# Mutational trials of a nanobody against a UvrB/UvrC motif-containing protein

The target was a UvrB/UvrC motif-containing protein from Amycolatopsis.

Target sequence: MPPCGPAVEIEALTSEIAEYRRRKEAAVDAQEYTQAALIRDKEKAVERRRSELIREWAATVDPVDLAEAVVSLREMVAILRRT

Starting nanobody, numbered sequentially along the chain: QVQLQESGGGLVQAGGSLRLSCAASERTDSVFAMGWFRQGPGKEREFAAAITDVSGTTYYADSVKGRFTISRDNDKNTVYLQMNSLKPDDTAVYYCAATTLPSIRALYLRGGYNYWGQGTQVTVSS

All structures and effects on binding described here were predicted computationally, and none was measured.

## Trial 1

The starting nanobody received F to W at position 32, D to P at position 53 and I to P at position 104, and the variant scored far below this parent. F32 had rested against target E16 and V46, D53 had formed a salt bridge with target K42, and I104 had packed against target E9, A12 and L13, with a backbone hydrogen bond to E9. No reliable pose emerged. Proline lacks both a charge and a backbone NH, which may have cost these polar interactions.

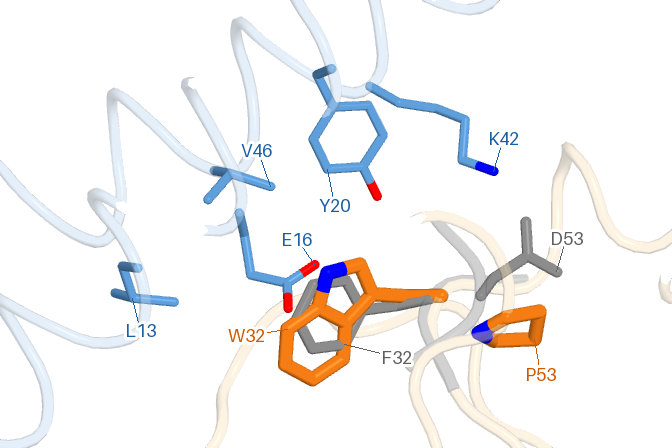
F to W at position 32 and D to P at position 53, overlaid near target E16, K42 and V46, with old side chains gray, new ones orange and target residues blue. The close-ups each come from a single predicted structure, whose polar contacts are dashed; only those that persist from model to model count as bonds in the text.

## Trial 2

D to R at position 53 was predicted to impair binding severely. The variant could not be placed with confidence, but reversing this CDR2 charge probably turned the attraction to target K42 into repulsion.

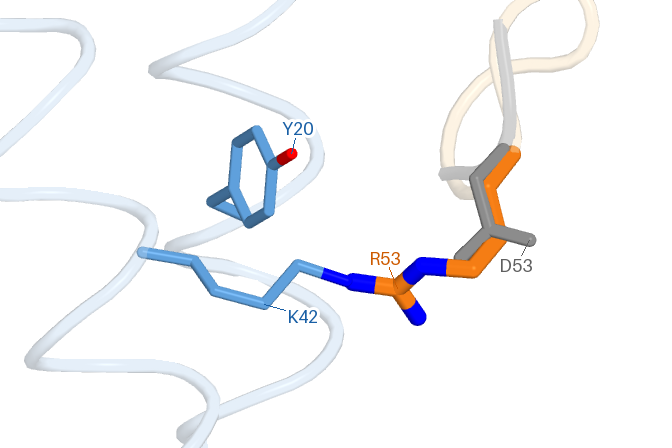
D to R at position 53, overlaid near target Y20 and K42.

## Trial 3

Combining F to Y at position 32, T to R at position 57 and L to D at position 109 gave a design that was inferior by the score. Its pose was uncertain. A hydroxyl may have suited the nonpolar contact with target V46 poorly, and arginine may have disrupted the hydrogen bond from T57 to target E16. L109 had made no stable contact.

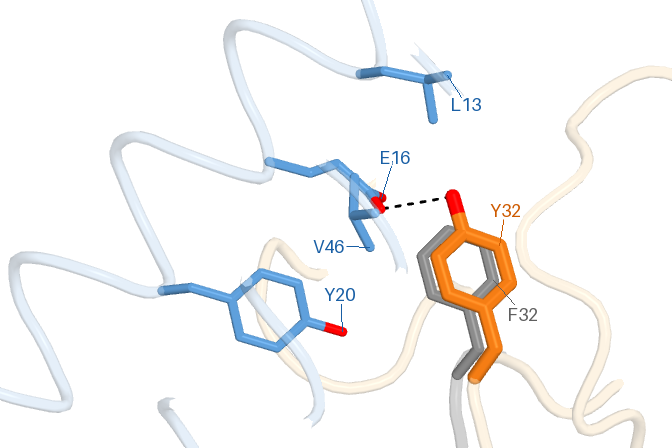
F to Y at position 32, with target L13, E16, Y20 and V46.

## Trial 4

S to G at position 30, S to Y at position 103 and R to K at position 105 were together expected to hurt. Both serines had only grazed the target, whereas R105 in CDR3 had formed a salt bridge and a backbone hydrogen bond with target E9. Lysine keeps the charge but has less reach than arginine; without a dependable pose, the cause remained open.

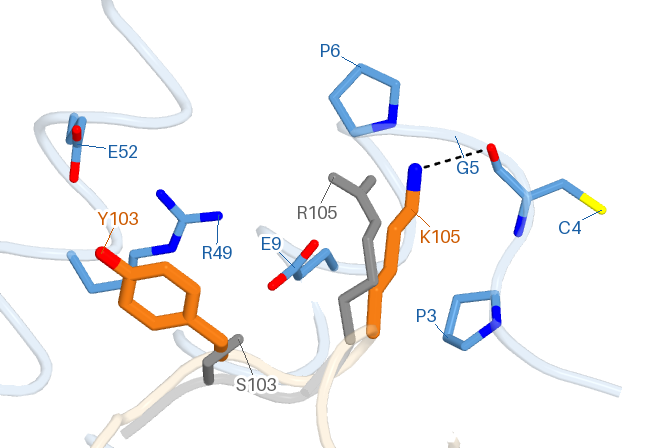
R to K at position 105 and S to Y at position 103, with target P3, E9 and R49.

## Trial 5

With V to E at position 54, the nanobody was expected to be a much weaker binder. V54 had lain against target E19, Y20 and R23. The new complex was unresolved, but a carboxylate there would plausibly be repelled by target E16 and E19.

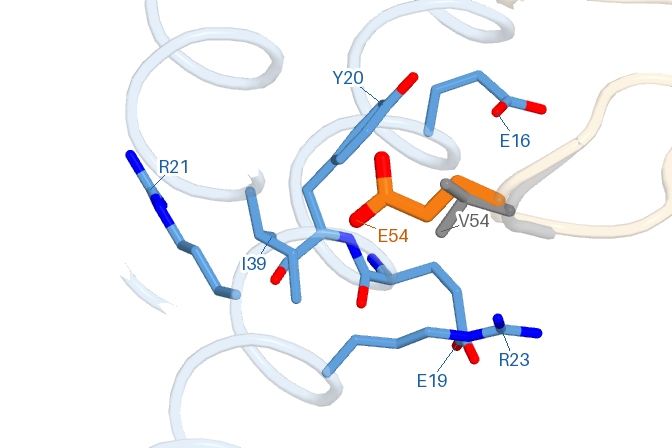
V to E at position 54, overlaid near target E16, E19, Y20 and R23.

## Trial 6

Y to K at position 59 was predicted to improve binding, and the variant became the parent. Y59 in CDR2 had only brushed target A12 and K59 made no lasting contact, so direct contacts did not explain the gain. Elsewhere, S55 gained a backbone hydrogen bond to target R23, while P102 and I104 gained packing against target R49 and E16, respectively. D29 lost its hydrogen bond to target K42, and T52 its bond and packing with target E16.

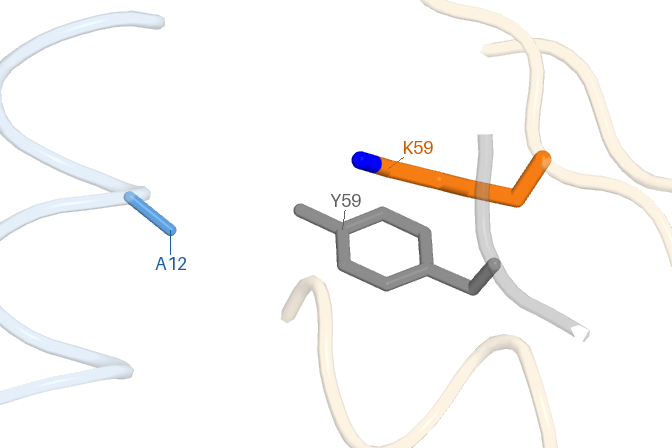
Y to K at position 59, with target A12.

## Trial 7

V to A at position 54 scored far below the new parent. In that parent, V54 had nestled among target Y20, R23, I39 and K42. No trustworthy pose was found; with the surrounding binder residues unchanged, alanine may have left this site underfilled.

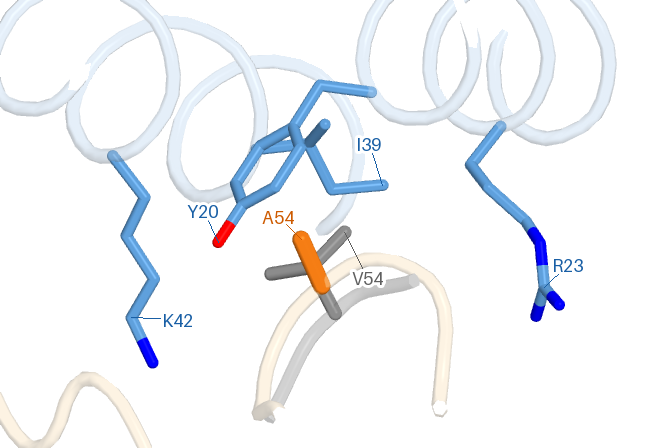
V to A at position 54, overlaid near target Y20, R23, I39 and K42.

## Trial 8

S to D at position 55 was expected to hurt greatly. S55 had hydrogen-bonded to target E16 and R23 and leaned on target E19. Although the variant's placement was uncertain, an acid beside two glutamates was a likely source of repulsion.

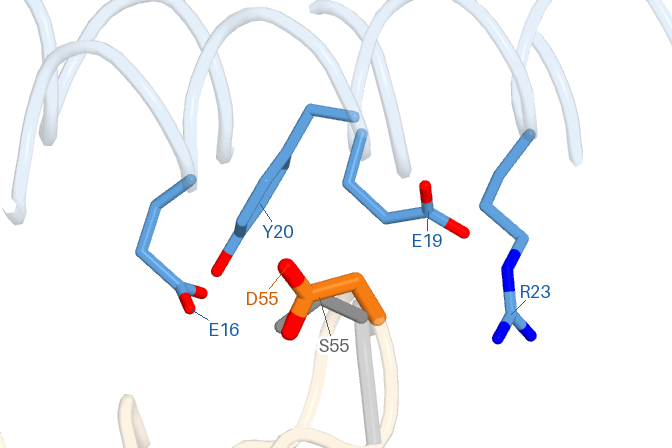
S to D at position 55, overlaid near target E16, E19 and R23.

## Trial 9

Pairing D to L at position 29 with L to I at position 101 was markedly inferior by the score. D29 in CDR1 had packed against target L38, and L101 had scarcely reached target R49. These modest contacts did not explain the loss, and no reliable pose was available.

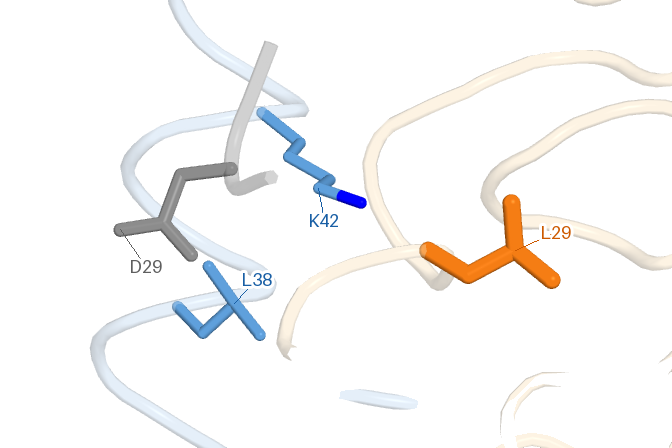
D to L at position 29, overlaid near target L38 and K42.

## Trial 10

T to E at position 52 and R to K at position 105 were predicted to impair binding sharply, leaving the pose undefined. T52 had sat close to target E16, which could repel a glutamate. R105 had engaged target G5 and E9. Lysine at 105 had now appeared in two losing variants, though never alone.

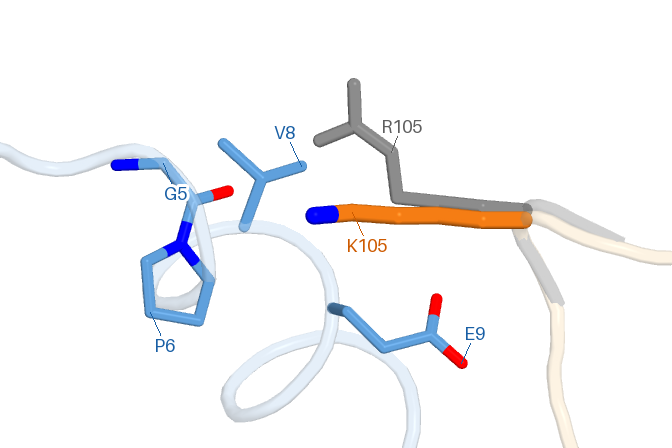
R to K at position 105, overlaid near target G5 and E9.

## Trial 11

F to L at position 32 combined with V to A at position 54 scored above the parent, and both mutations were carried forward. Whereas F32 had packed only against target V46, L32 also reached target Y20 and K42. A54 settled against target E16, E19 and Y20, with backbone hydrogen bonds to E16 and R23. T52 recovered its bond to target E16 and D53 gained one to target Y20, although S55 and T57 lost contacts.

The same alanine had scored poorly on this parent in trial 7, so leucine made the difference. It may have allowed CDR2 to reseat where a small side chain fitted. Leucine was not tested with V54.

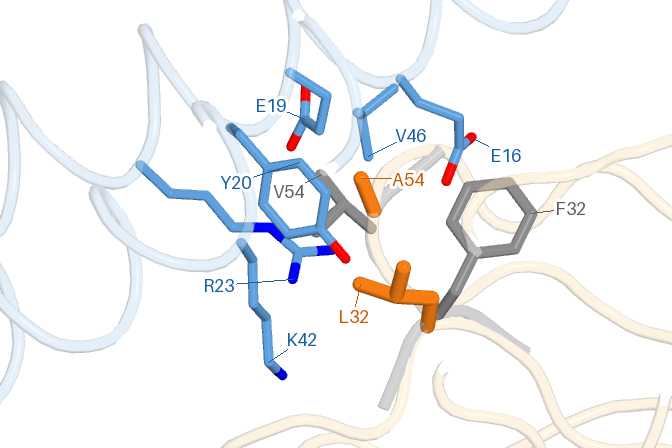
F to L at position 32 and V to A at position 54, with the old binder overlaid on the new pose near target E16, Y20, K42 and V46.

## Trial 12

A variant with D to E at position 53, T to I at position 100 and G to N at position 111 was expected to be a stronger binder and became the parent. E53 kept the aspartate's contacts with target Y20, R23 and K42 and added a salt bridge to R23, while S55 gained packing against target S15. Positions 100 and 111 had no persistent target contact before or after. The longer acid was therefore a plausible explanation, but it was not isolated.

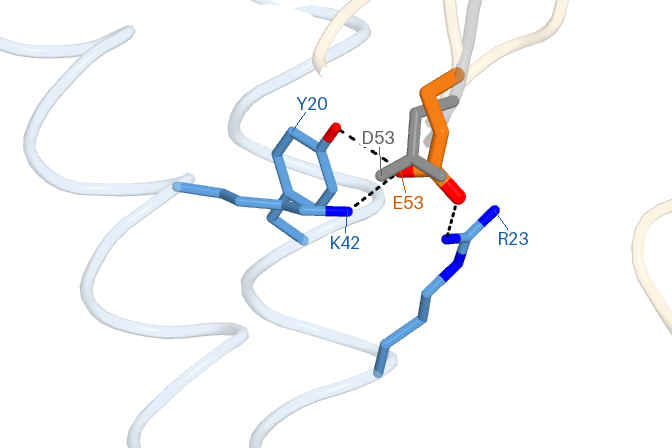
D to E at position 53, with target Y20, R23 and K42.

## Trial 13

S to F at position 55 with T to G at position 57 scored far below the parent, and no clear pose emerged. S55 had packed against target S15 and hydrogen-bonded to target E16, which T57 only skimmed. Phenylalanine lacks the hydroxyl and may have crowded the target helix.

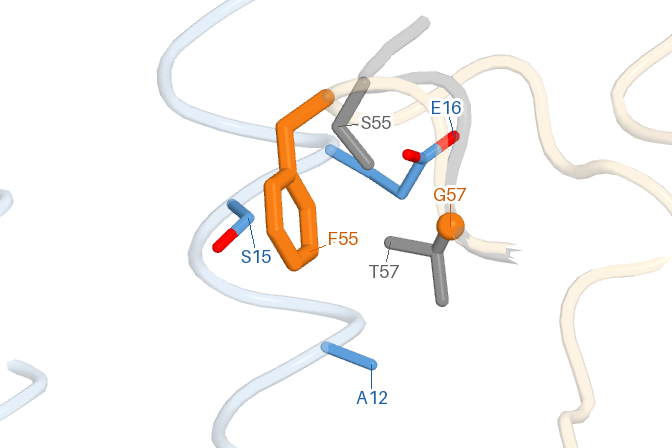
S to F at position 55 and T to G at position 57, overlaid near target A12, S15 and E16.

## Trial 14

S to G at position 55, P to D at position 102 and S to G at position 103 were expected to hurt substantially. The complex could not be modelled reliably. Glycine removed the S55 hydroxyl that had bonded to target E16, and the CDR3 mutations probably disturbed the packing of P102 against target A45, V46 and R49, and of S103 against R49.

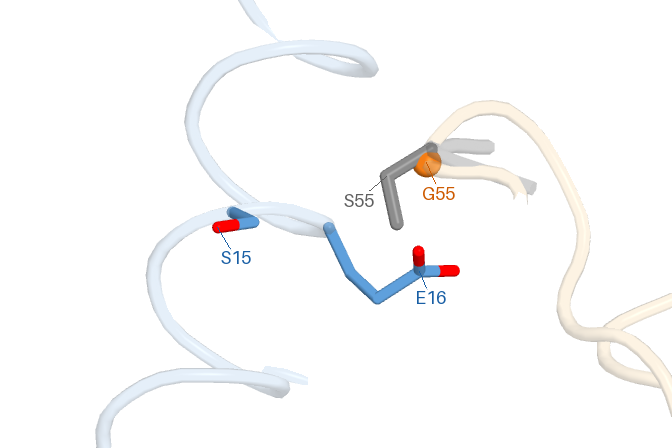
S to G at position 55, overlaid near target S15 and E16.

## Trial 15

T to R at position 52 with E to D at position 53 was far inferior by the score and gave no credible pose. Arginine may have been too bulky to replace T52 against target E16, despite its complementary charge. The shorter acid risked losing the salt bridge to target R23, although earlier parents had tolerated it.

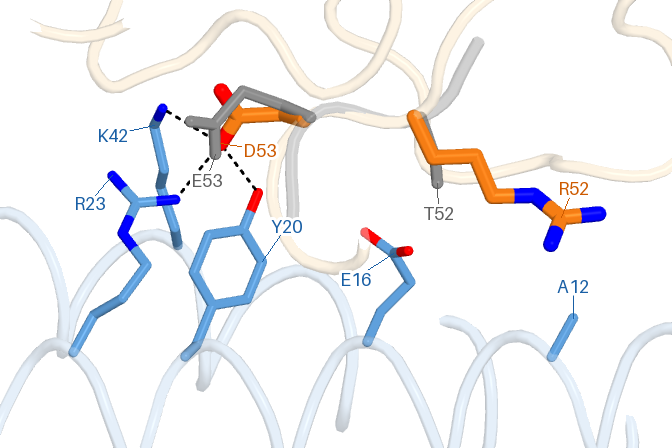
T to R at position 52 and E to D at position 53, with target E16, R23 and K42.

## Trial 16

L to Y at position 32 was predicted to impair binding greatly. L32 had fitted among target Y20, K42 and V46. The variant's pose was uncertain, but a larger, hydroxyl-bearing ring probably fitted that space poorly.

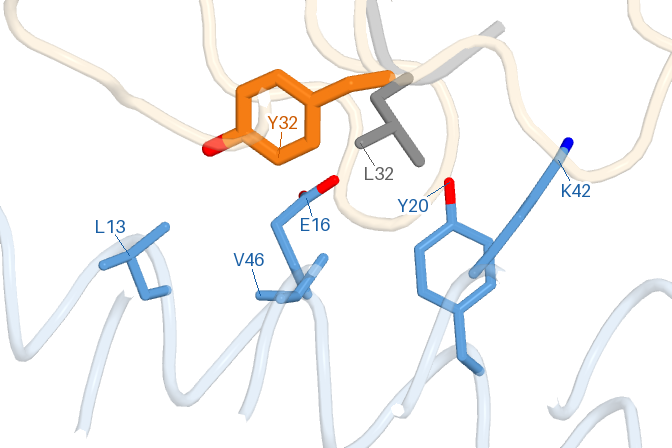
L to Y at position 32, overlaid near target Y20, K42 and V46.

## Final design and target preferences

The best design came from trial 12 and scored far above the start, with a moderately confident predicted interface. It carried L32, E53, A54, K59, I100 and N111.

Final sequence: QVQLQESGGGLVQAGGSLRLSCAASERTDSVLAMGWFRQGPGKEREFAAAITEASGTTKYADSVKGRFTISRDNDKNTVYLQMNSLKPDDTAVYYCAATILPSIRALYLRNGYNYWGQGTQVTVSS

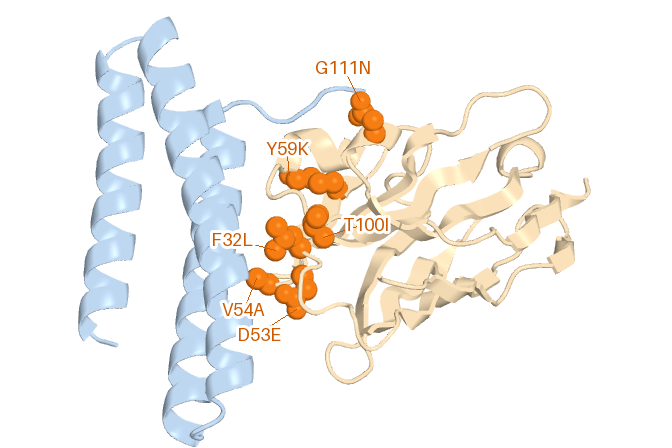
The final complex, with the target pale blue, the binder pale orange and side chains that differ from the start as orange spheres.

The predictions favored a compact CDR2: an acid at binder position 53 to pair with target R23 and K42, and small hydroxyl-bearing residues at 52 and 55 to bond with target E16. Leucine at 32 suited the patch around target Y20 and V46, and alanine at 54 was favored only alongside it. Lysine was preferred to tyrosine at 59, without a direct contact. In CDR3, P102 and I104 supplied nonpolar packing and R105 paired with target E9, although none was mutated alone.

Single mutations argued against a positive charge at 53, acids at 54 or 55 near the target's glutamates, and tyrosine at 32. Combined mutations argued less firmly against bulky residues at 52 or 55 and against disturbing the CDR3 contacts.